Substitutions in a nanobody against a DUF4258 domain-containing protein

The target was a DUF4258 domain-containing protein from Hydrogenophilales, or possibly one domain of it: MIGRDMAKSSKKQIEQQIRERALNTANILLTDHARKRMRERRITLAVVYDVLRKGILVREPEPGLRHEALECRMERYVEGRDIAVVVAFEMDTTGLPVITVMDI

The starting binder was a nanobody, numbered sequentially along its chain: QVQLQESGGGLVQPGGSLRLSCAASGSTISEYIMGWYRQAPGKQREPVAISTTSGDTNYAEPVKGRFTISRDNAQNKVYLQMNSLKPEDTAVYYCWLFDERPSLTSWGQGTQVTVSS

Every structure and change in binding described here was a computed prediction, not a measurement.

The first mutant carried S54E in CDR2, where Ser54 had hydrogen-bonded to target Asp32 through both backbone and side chain. Computed binding went down, and the starting design remained the reference, the best design so far. Glu54 lay against Asp32 without those bonds, suggesting a cost from trading a hydroxyl partner for a like charge.

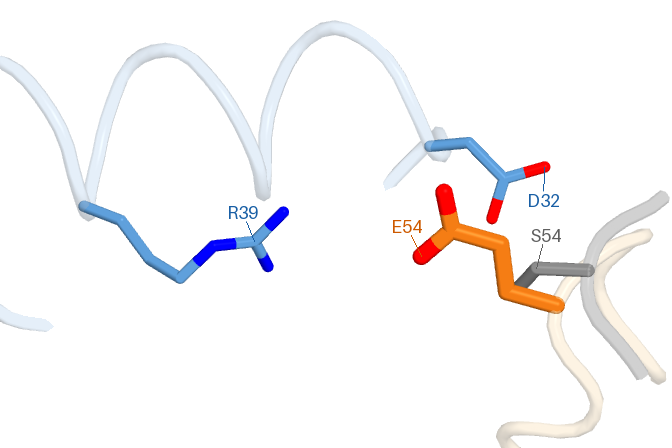
S54E near target Asp32 and Arg39, with the old side chain gray, the new one orange and target residues blue. Here and below, any dashes link polar atoms that lie close in one sampled model; the description keeps to bonds found in a majority of the models.

T53S/N58D/E100V altered Thr53, which had hydrogen-bonded to target Asp32, Asn58, which had grazed target Ile28, and Glu100, which had packed against and hydrogen-bonded to target Thr31. The predicted effect was neutral, and the reference stayed. Ser53 still bonded to Asp32, Asp58 brushed target Arg35, and Val100 kept only the packing on Thr31. Elsewhere, binder Trp107 replaced Thr105 in bonding to target Glu90, so gains may have offset losses.

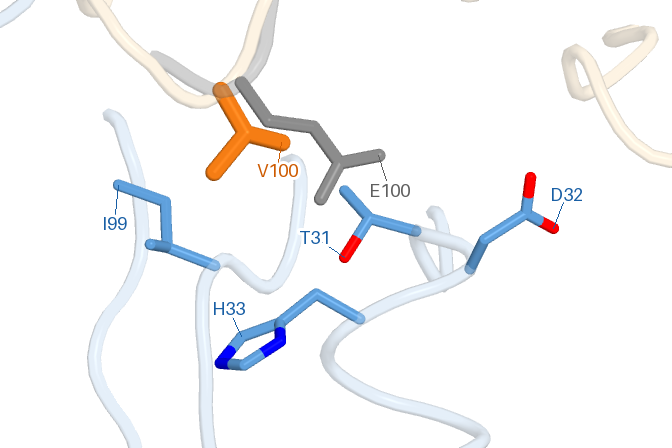
E100V beside target Thr31, Asp32, His33 and Ile99.

T105S removed a methyl group from a CDR3 residue that had hydrogen-bonded to target Glu90. Computed binding went up, and this mutant became the reference. Ser105 preserved the bond, while binder Phe98 gained contact with target Ile99. The smaller side chain may have let the loop settle more closely while still offering the carboxylate a hydroxyl.

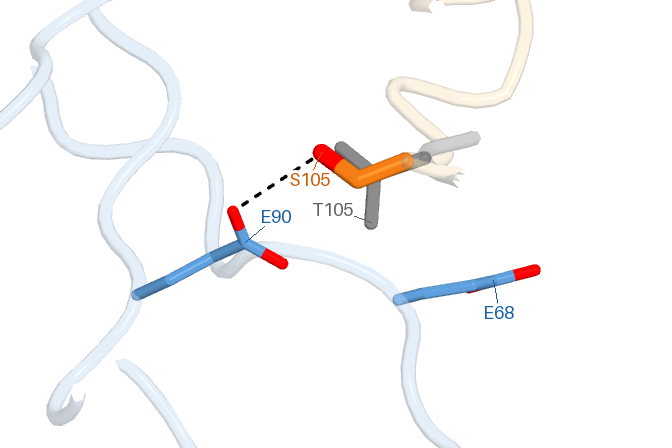
T105S with target Glu68 and Glu90.

In D56E/F98Y/S105V, the original Asp56 had formed a salt bridge with target Arg35, Phe98 had rested on target Ala88, Pro97 and Ile99, and Ser105 had bonded to target Glu90. The mutant was expected to be a much weaker binder and was dropped. Glu56 lost the salt bridge, Tyr98 lost Ile99, and Val105 touched Glu90 with no hydroxyl to offer it. Any of these losses could have contributed.

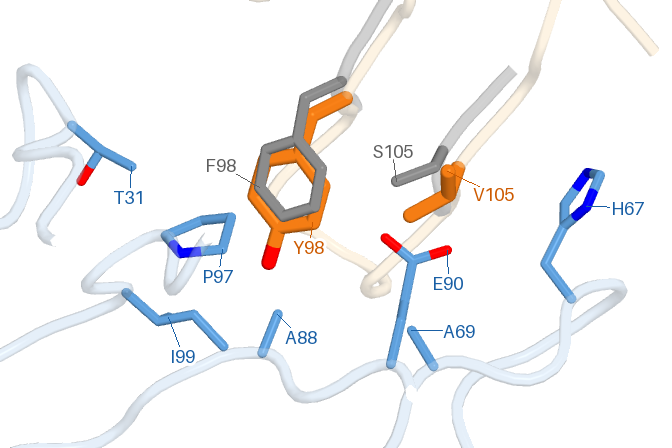
F98Y and S105V among target residues including Ala88, Glu90, Pro97 and Ile99.

W96F/F98L/P102L changed CDR3, where Trp96 had lain against target Leu29 and Pro97, Phe98 against the adjoining nonpolar patch, and Pro102 against target Glu68. The predicted effect was strongly negative, leaving the reference in place. The binder could not be positioned reliably, so its new contacts were unknown. Shrinking both aromatic side chains plausibly left too little to cover the surface around Pro97.

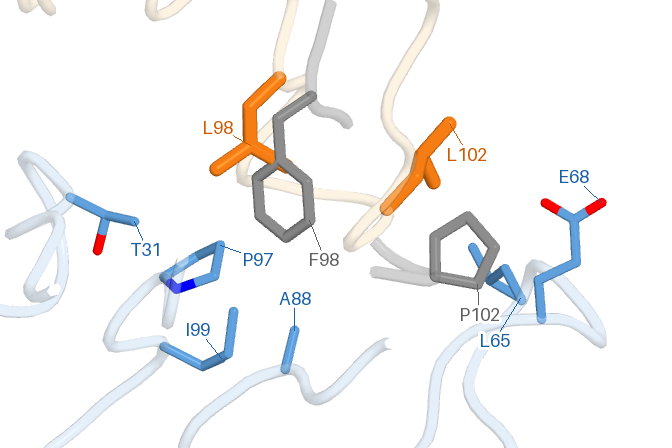
F98L and P102L with nearby target residues, including Glu68, Ala88, Pro97 and Ile99.

S54E was then made in the reference carrying Ser105, again replacing a serine bonded to target Asp32. Computed binding was essentially unchanged, and the substitution was not kept. As before, Glu54 lost the hydrogen bonds and put a negative charge beside Asp32. The contacts did not explain why this was penalized in one background and tolerated in the other.

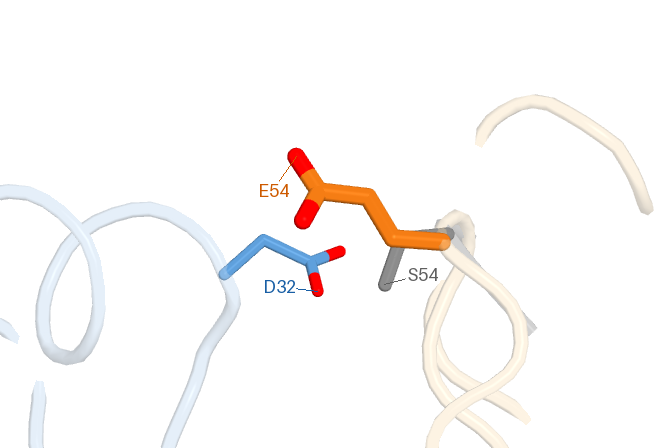
S54E next to target Asp32.

I33K/S54K/D56Q replaced Ile33 of CDR1, which had leaned on target Thr31, along with Ser54 and Asp56, the partners of target Asp32 and Arg35. Computed binding fell sharply, and the mutant was set aside. No dependable arrangement of the complex emerged. Lysines might seem suited to the surroundings of an aspartate, but partly burying a charge at position 33 or giving up the Arg35 salt bridge may have outweighed any attraction.

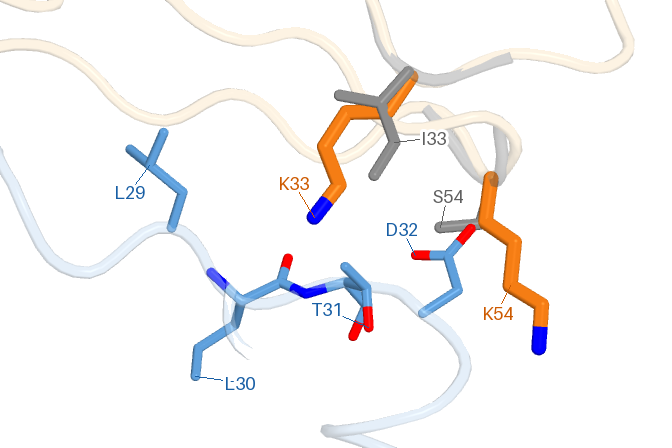
I33K and S54K, overlaid on the earlier design's pose, with target Leu29, Leu30, Thr31 and Asp32.

I33L exchanged the isoleucine on target Thr31 for its isomer. This mutant was expected to bind about as well as the reference, which was retained. Leu33 only skimmed target Leu29, Leu30 and Thr31, and binder Glu100 lost its hydrogen bond to Thr31, while binder Leu104 reached target His67. The site apparently accepted a differently branched nonpolar group without benefiting from it.

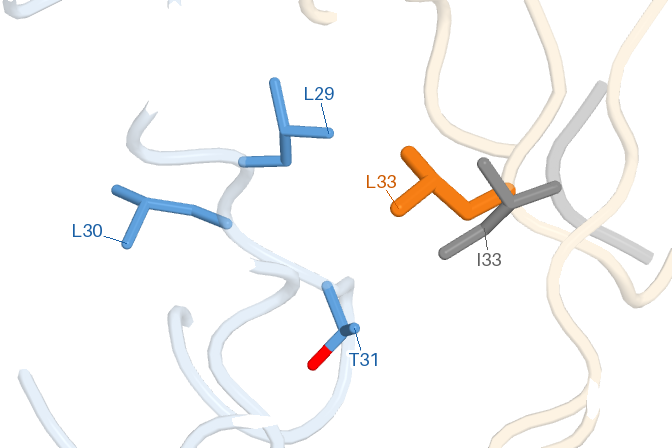
I33L alongside target Leu29, Leu30 and Thr31.

S54D/D56S/L104Y changed the CDR2 partners of target Asp32 and Arg35, together with Leu104 of CDR3, which had touched target Glu68. The predicted effect was negative, so none of these was carried forward. Asp54 set a like charge beside Asp32, binder Thr52 lost its bond to that residue, and Ser56 made no lasting contact. Tyr104 shifted onto target Leu65 and Arg66, which seemingly did not make up for the depleted polar network.

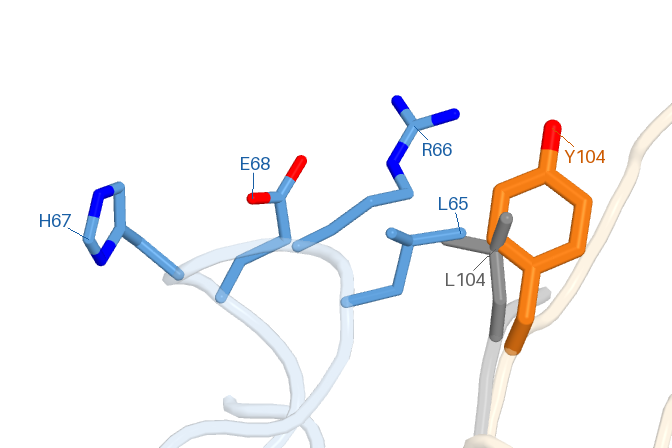
L104Y with target Leu65, Arg66, His67 and Glu68.

T53A/F98L/E100D trimmed Thr53, which had bonded to target Asp32, Phe98, which had covered target Ala88, Pro97 and Ile99, and Glu100, which had bonded to target Thr31. A far weaker binder was predicted, and the reference held. Ala53 and Asp100 lost those hydrogen bonds, and Leu98 retained only Pro97. Binder Trp96 also came away from target Leu29. The smaller side chains probably could not span the site, although their separate effects were unresolved.

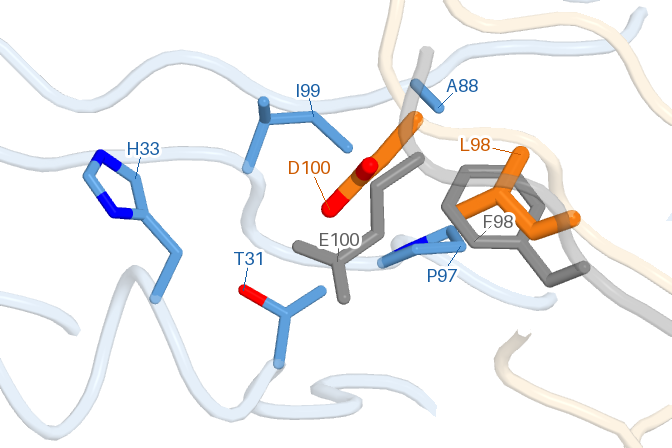
F98L and E100D near target Thr31, His33, Ala88, Pro97 and Ile99.

T53S alone modified the CDR2 threonine whose backbone and side chain had hydrogen-bonded to target Asp32. Computed binding held steady, and the reference was unchanged. Ser53 kept the side-chain bond, though not the backbone one, suggesting that the methyl group was dispensable.

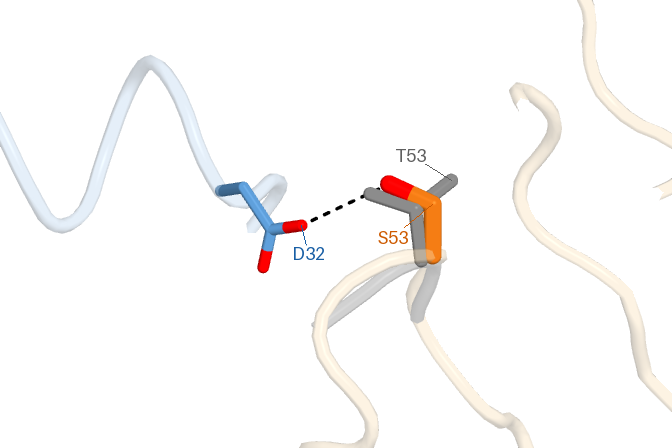
T53S beside target Asp32.

F98S/E100W/L104F redistributed the aromatic groups of CDR3, at positions that had contacted the target's Pro97 patch, Thr31 and Glu68, respectively. The predicted effect was large and negative, and the mutant was discarded. Its placement on the target was too uncertain to assign contacts. One reading was that rings added elsewhere in the loop could not stand in for Phe98, though their bulk might also have interfered.

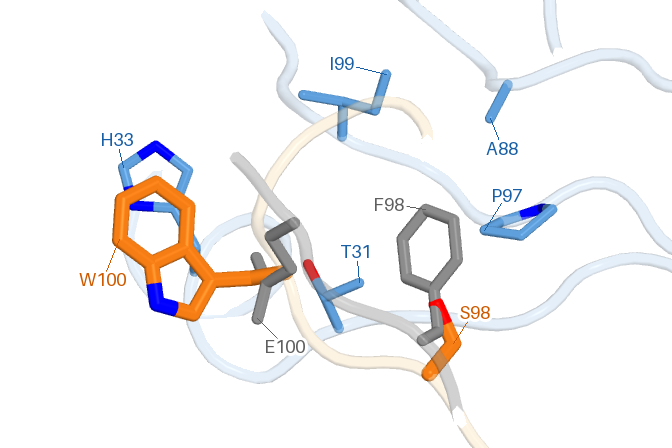
E100W and F98S with target Thr31, His33, Ala88, Pro97 and Ile99.

F98I changed only the phenylalanine lying across target Ala88, Pro97 and Ile99. Computed binding dropped steeply, so the reference kept Phe98. Again there was no trustworthy bound structure, but here the effect belonged to a single substitution. Because isoleucine is also hydrophobic, the patch appeared to need the reach or flat shape of the ring as well as its nonpolar character.

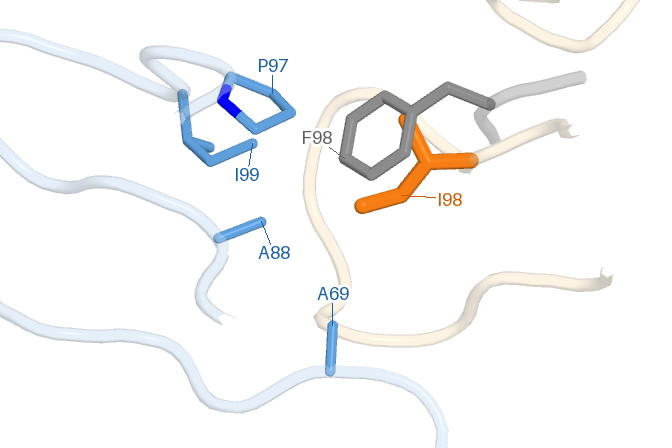
F98I near target Ala69, Ala88, Pro97 and Ile99.

P102K/S103I/L104K rewrote a stretch of CDR3. Pro102 and Leu104 had touched target Glu68, while Ser103 had hydrogen-bonded to target Glu71 and, backbone to backbone, to target Ala69. The mutant was expected to be a stronger binder and became the reference. Ile103 traded those bonds for packing against target Glu71, Ala88 and Ile99, and binder Glu100 lost its bond to target Thr31. Neither lysine made a persistent contact. Wider nonpolar coverage beside binder Phe98 was a plausible cause, but longer-range attraction between the lysines and the target's glutamates could also have helped.

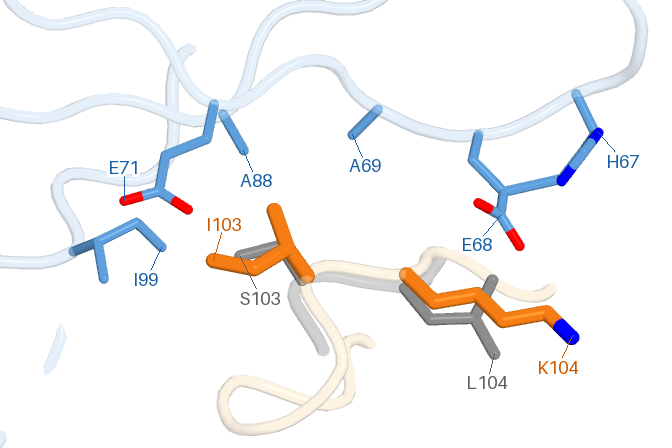
S103I and L104K among target residues including Glu68, Ala69, Glu71, Ala88 and Ile99.

F98S, made in this new reference, replaced the ring on target Ala88, Pro97 and Ile99 with a small polar group. Computed binding went far down, and the substitution was rejected. Ser98 had no stable contact with the target, and binder Trp96 lost its hold on target Leu29 and Pro97. Phe98 therefore seemed to support its neighbor's packing too, a role that Ile103 did not take over.

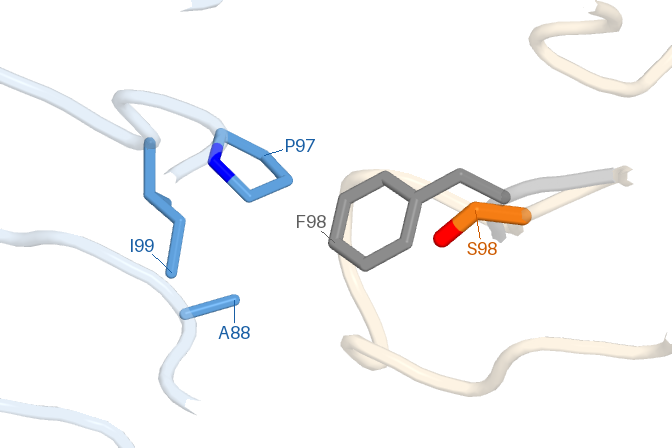
F98S with target Ala88, Pro97 and Ile99.

I33F/I50S/T53S spanned CDR1 and CDR2, where Ile33 had contacted target Thr31, Ile50 had rested on target Leu29, and Thr53 had bonded to target Asp32. The predicted effect was positive, making this mutant the reference. Phe33 spread across target Leu29, Leu30 and Thr31, Ser50 only grazed Leu29, and Ser53 kept its bond. Binder Tyr37 also gained packing on Leu29, as did binder Asp56 on target Arg35. Since T53S alone had been neutral earlier, the gain more likely came from the larger ring, the room freed at position 50, or both.

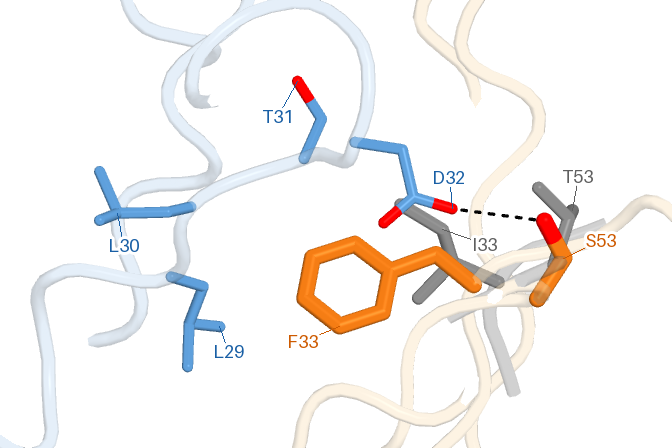
I33F and T53S alongside target Leu29, Leu30, Thr31 and Asp32.

F33L/S54R/K102R replaced the ring covering target Leu29 through Thr31, a serine bonded to target Asp32, and a lysine with no regular partner. Computed binding stayed about level, and the substitutions were not adopted. Leu33 kept Leu29 and Thr31, Arg54 lay against Asp32 without the serine's bonds, and Arg102 remained free. New hydrogen bonds, from the backbone of binder Ser53 to Asp32 and from binder Asn58 to the backbone of target Ala26, may have compensated.

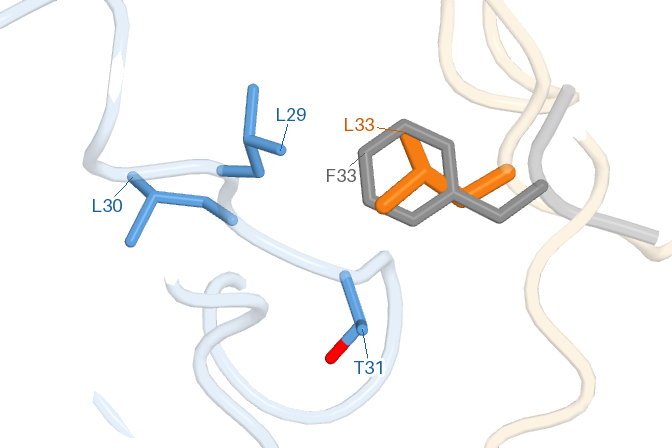
F33L beside target Leu29, Leu30 and Thr31.

K104R swapped one positive side chain for another at a CDR3 position that had lacked a consistent target contact. No appreciable change in binding was predicted, and the reference kept its lysine. Arg104 merely brushed target Glu68, so the substitution probably altered too little to matter.

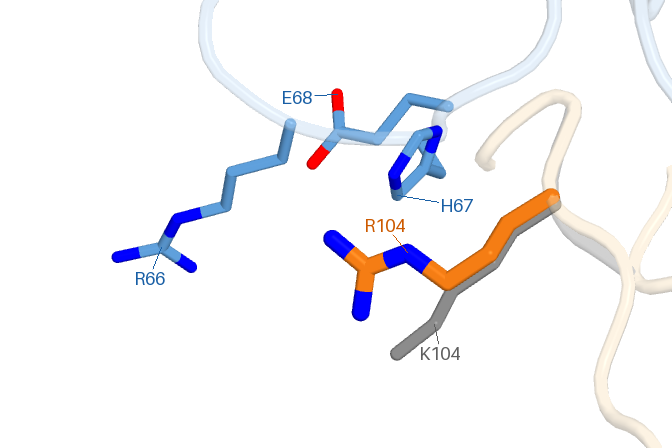
K104R near target Arg66, His67 and Glu68.

The best design overall carried I33F/I50S/T53S/P102K/S103I/L104K/T105S. Its interface was modelled with confidence, and it was expected to be a much stronger binder than the starting nanobody.

Its sequence was: QVQLQESGGGLVQPGGSLRLSCAASGSTISEYFMGWYRQAPGKQREPVASSTSSGDTNYAEPVKGRFTISRDNAQNKVYLQMNSLKPEDTAVYYCWLFDERKIKSSWGQGTQVTVSS

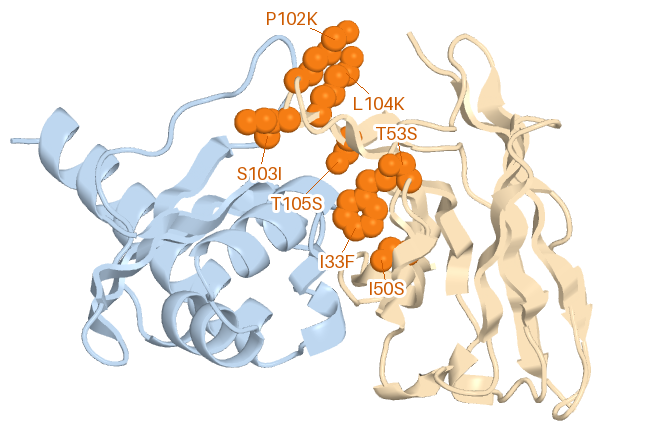
The whole final complex, with the target pale blue, the binder pale orange and side chains that differ from the start as orange spheres.

Above all, the predictions favored aromatic coverage of the nonpolar surface formed by target Leu29, Ala88, Pro97 and Ile99. Binder Trp96 and Phe98 supplied it. The evidence was firmest for Phe98, since every mutant that replaced it lost much of its computed binding, including those with isoleucine or serine as the only change. Around this core, the favored design had nonpolar side chains at 33 and 103 and a small one at 50, although each arrived with other substitutions. At 105, serine was preferred to threonine as the hydroxyl partner of target Glu90.

On the polar side, the predictions favored retaining small hydroxyl residues at binder positions 52 to 54 around target Asp32, with some latitude at 54, and Asp56 opposite target Arg35. Positions 102 and 104 accepted lysine or arginine. The binder's framework residues Tyr37, Gln44, Arg45, Pro47 and Trp107 held the target loop from Met91 to Gly95, but were never varied. The changes to avoid were replacing Phe98, putting an acid at 54, which was neutral at best, and, less certainly, giving up the Asp56 salt bridge, which was only ever changed alongside other residues.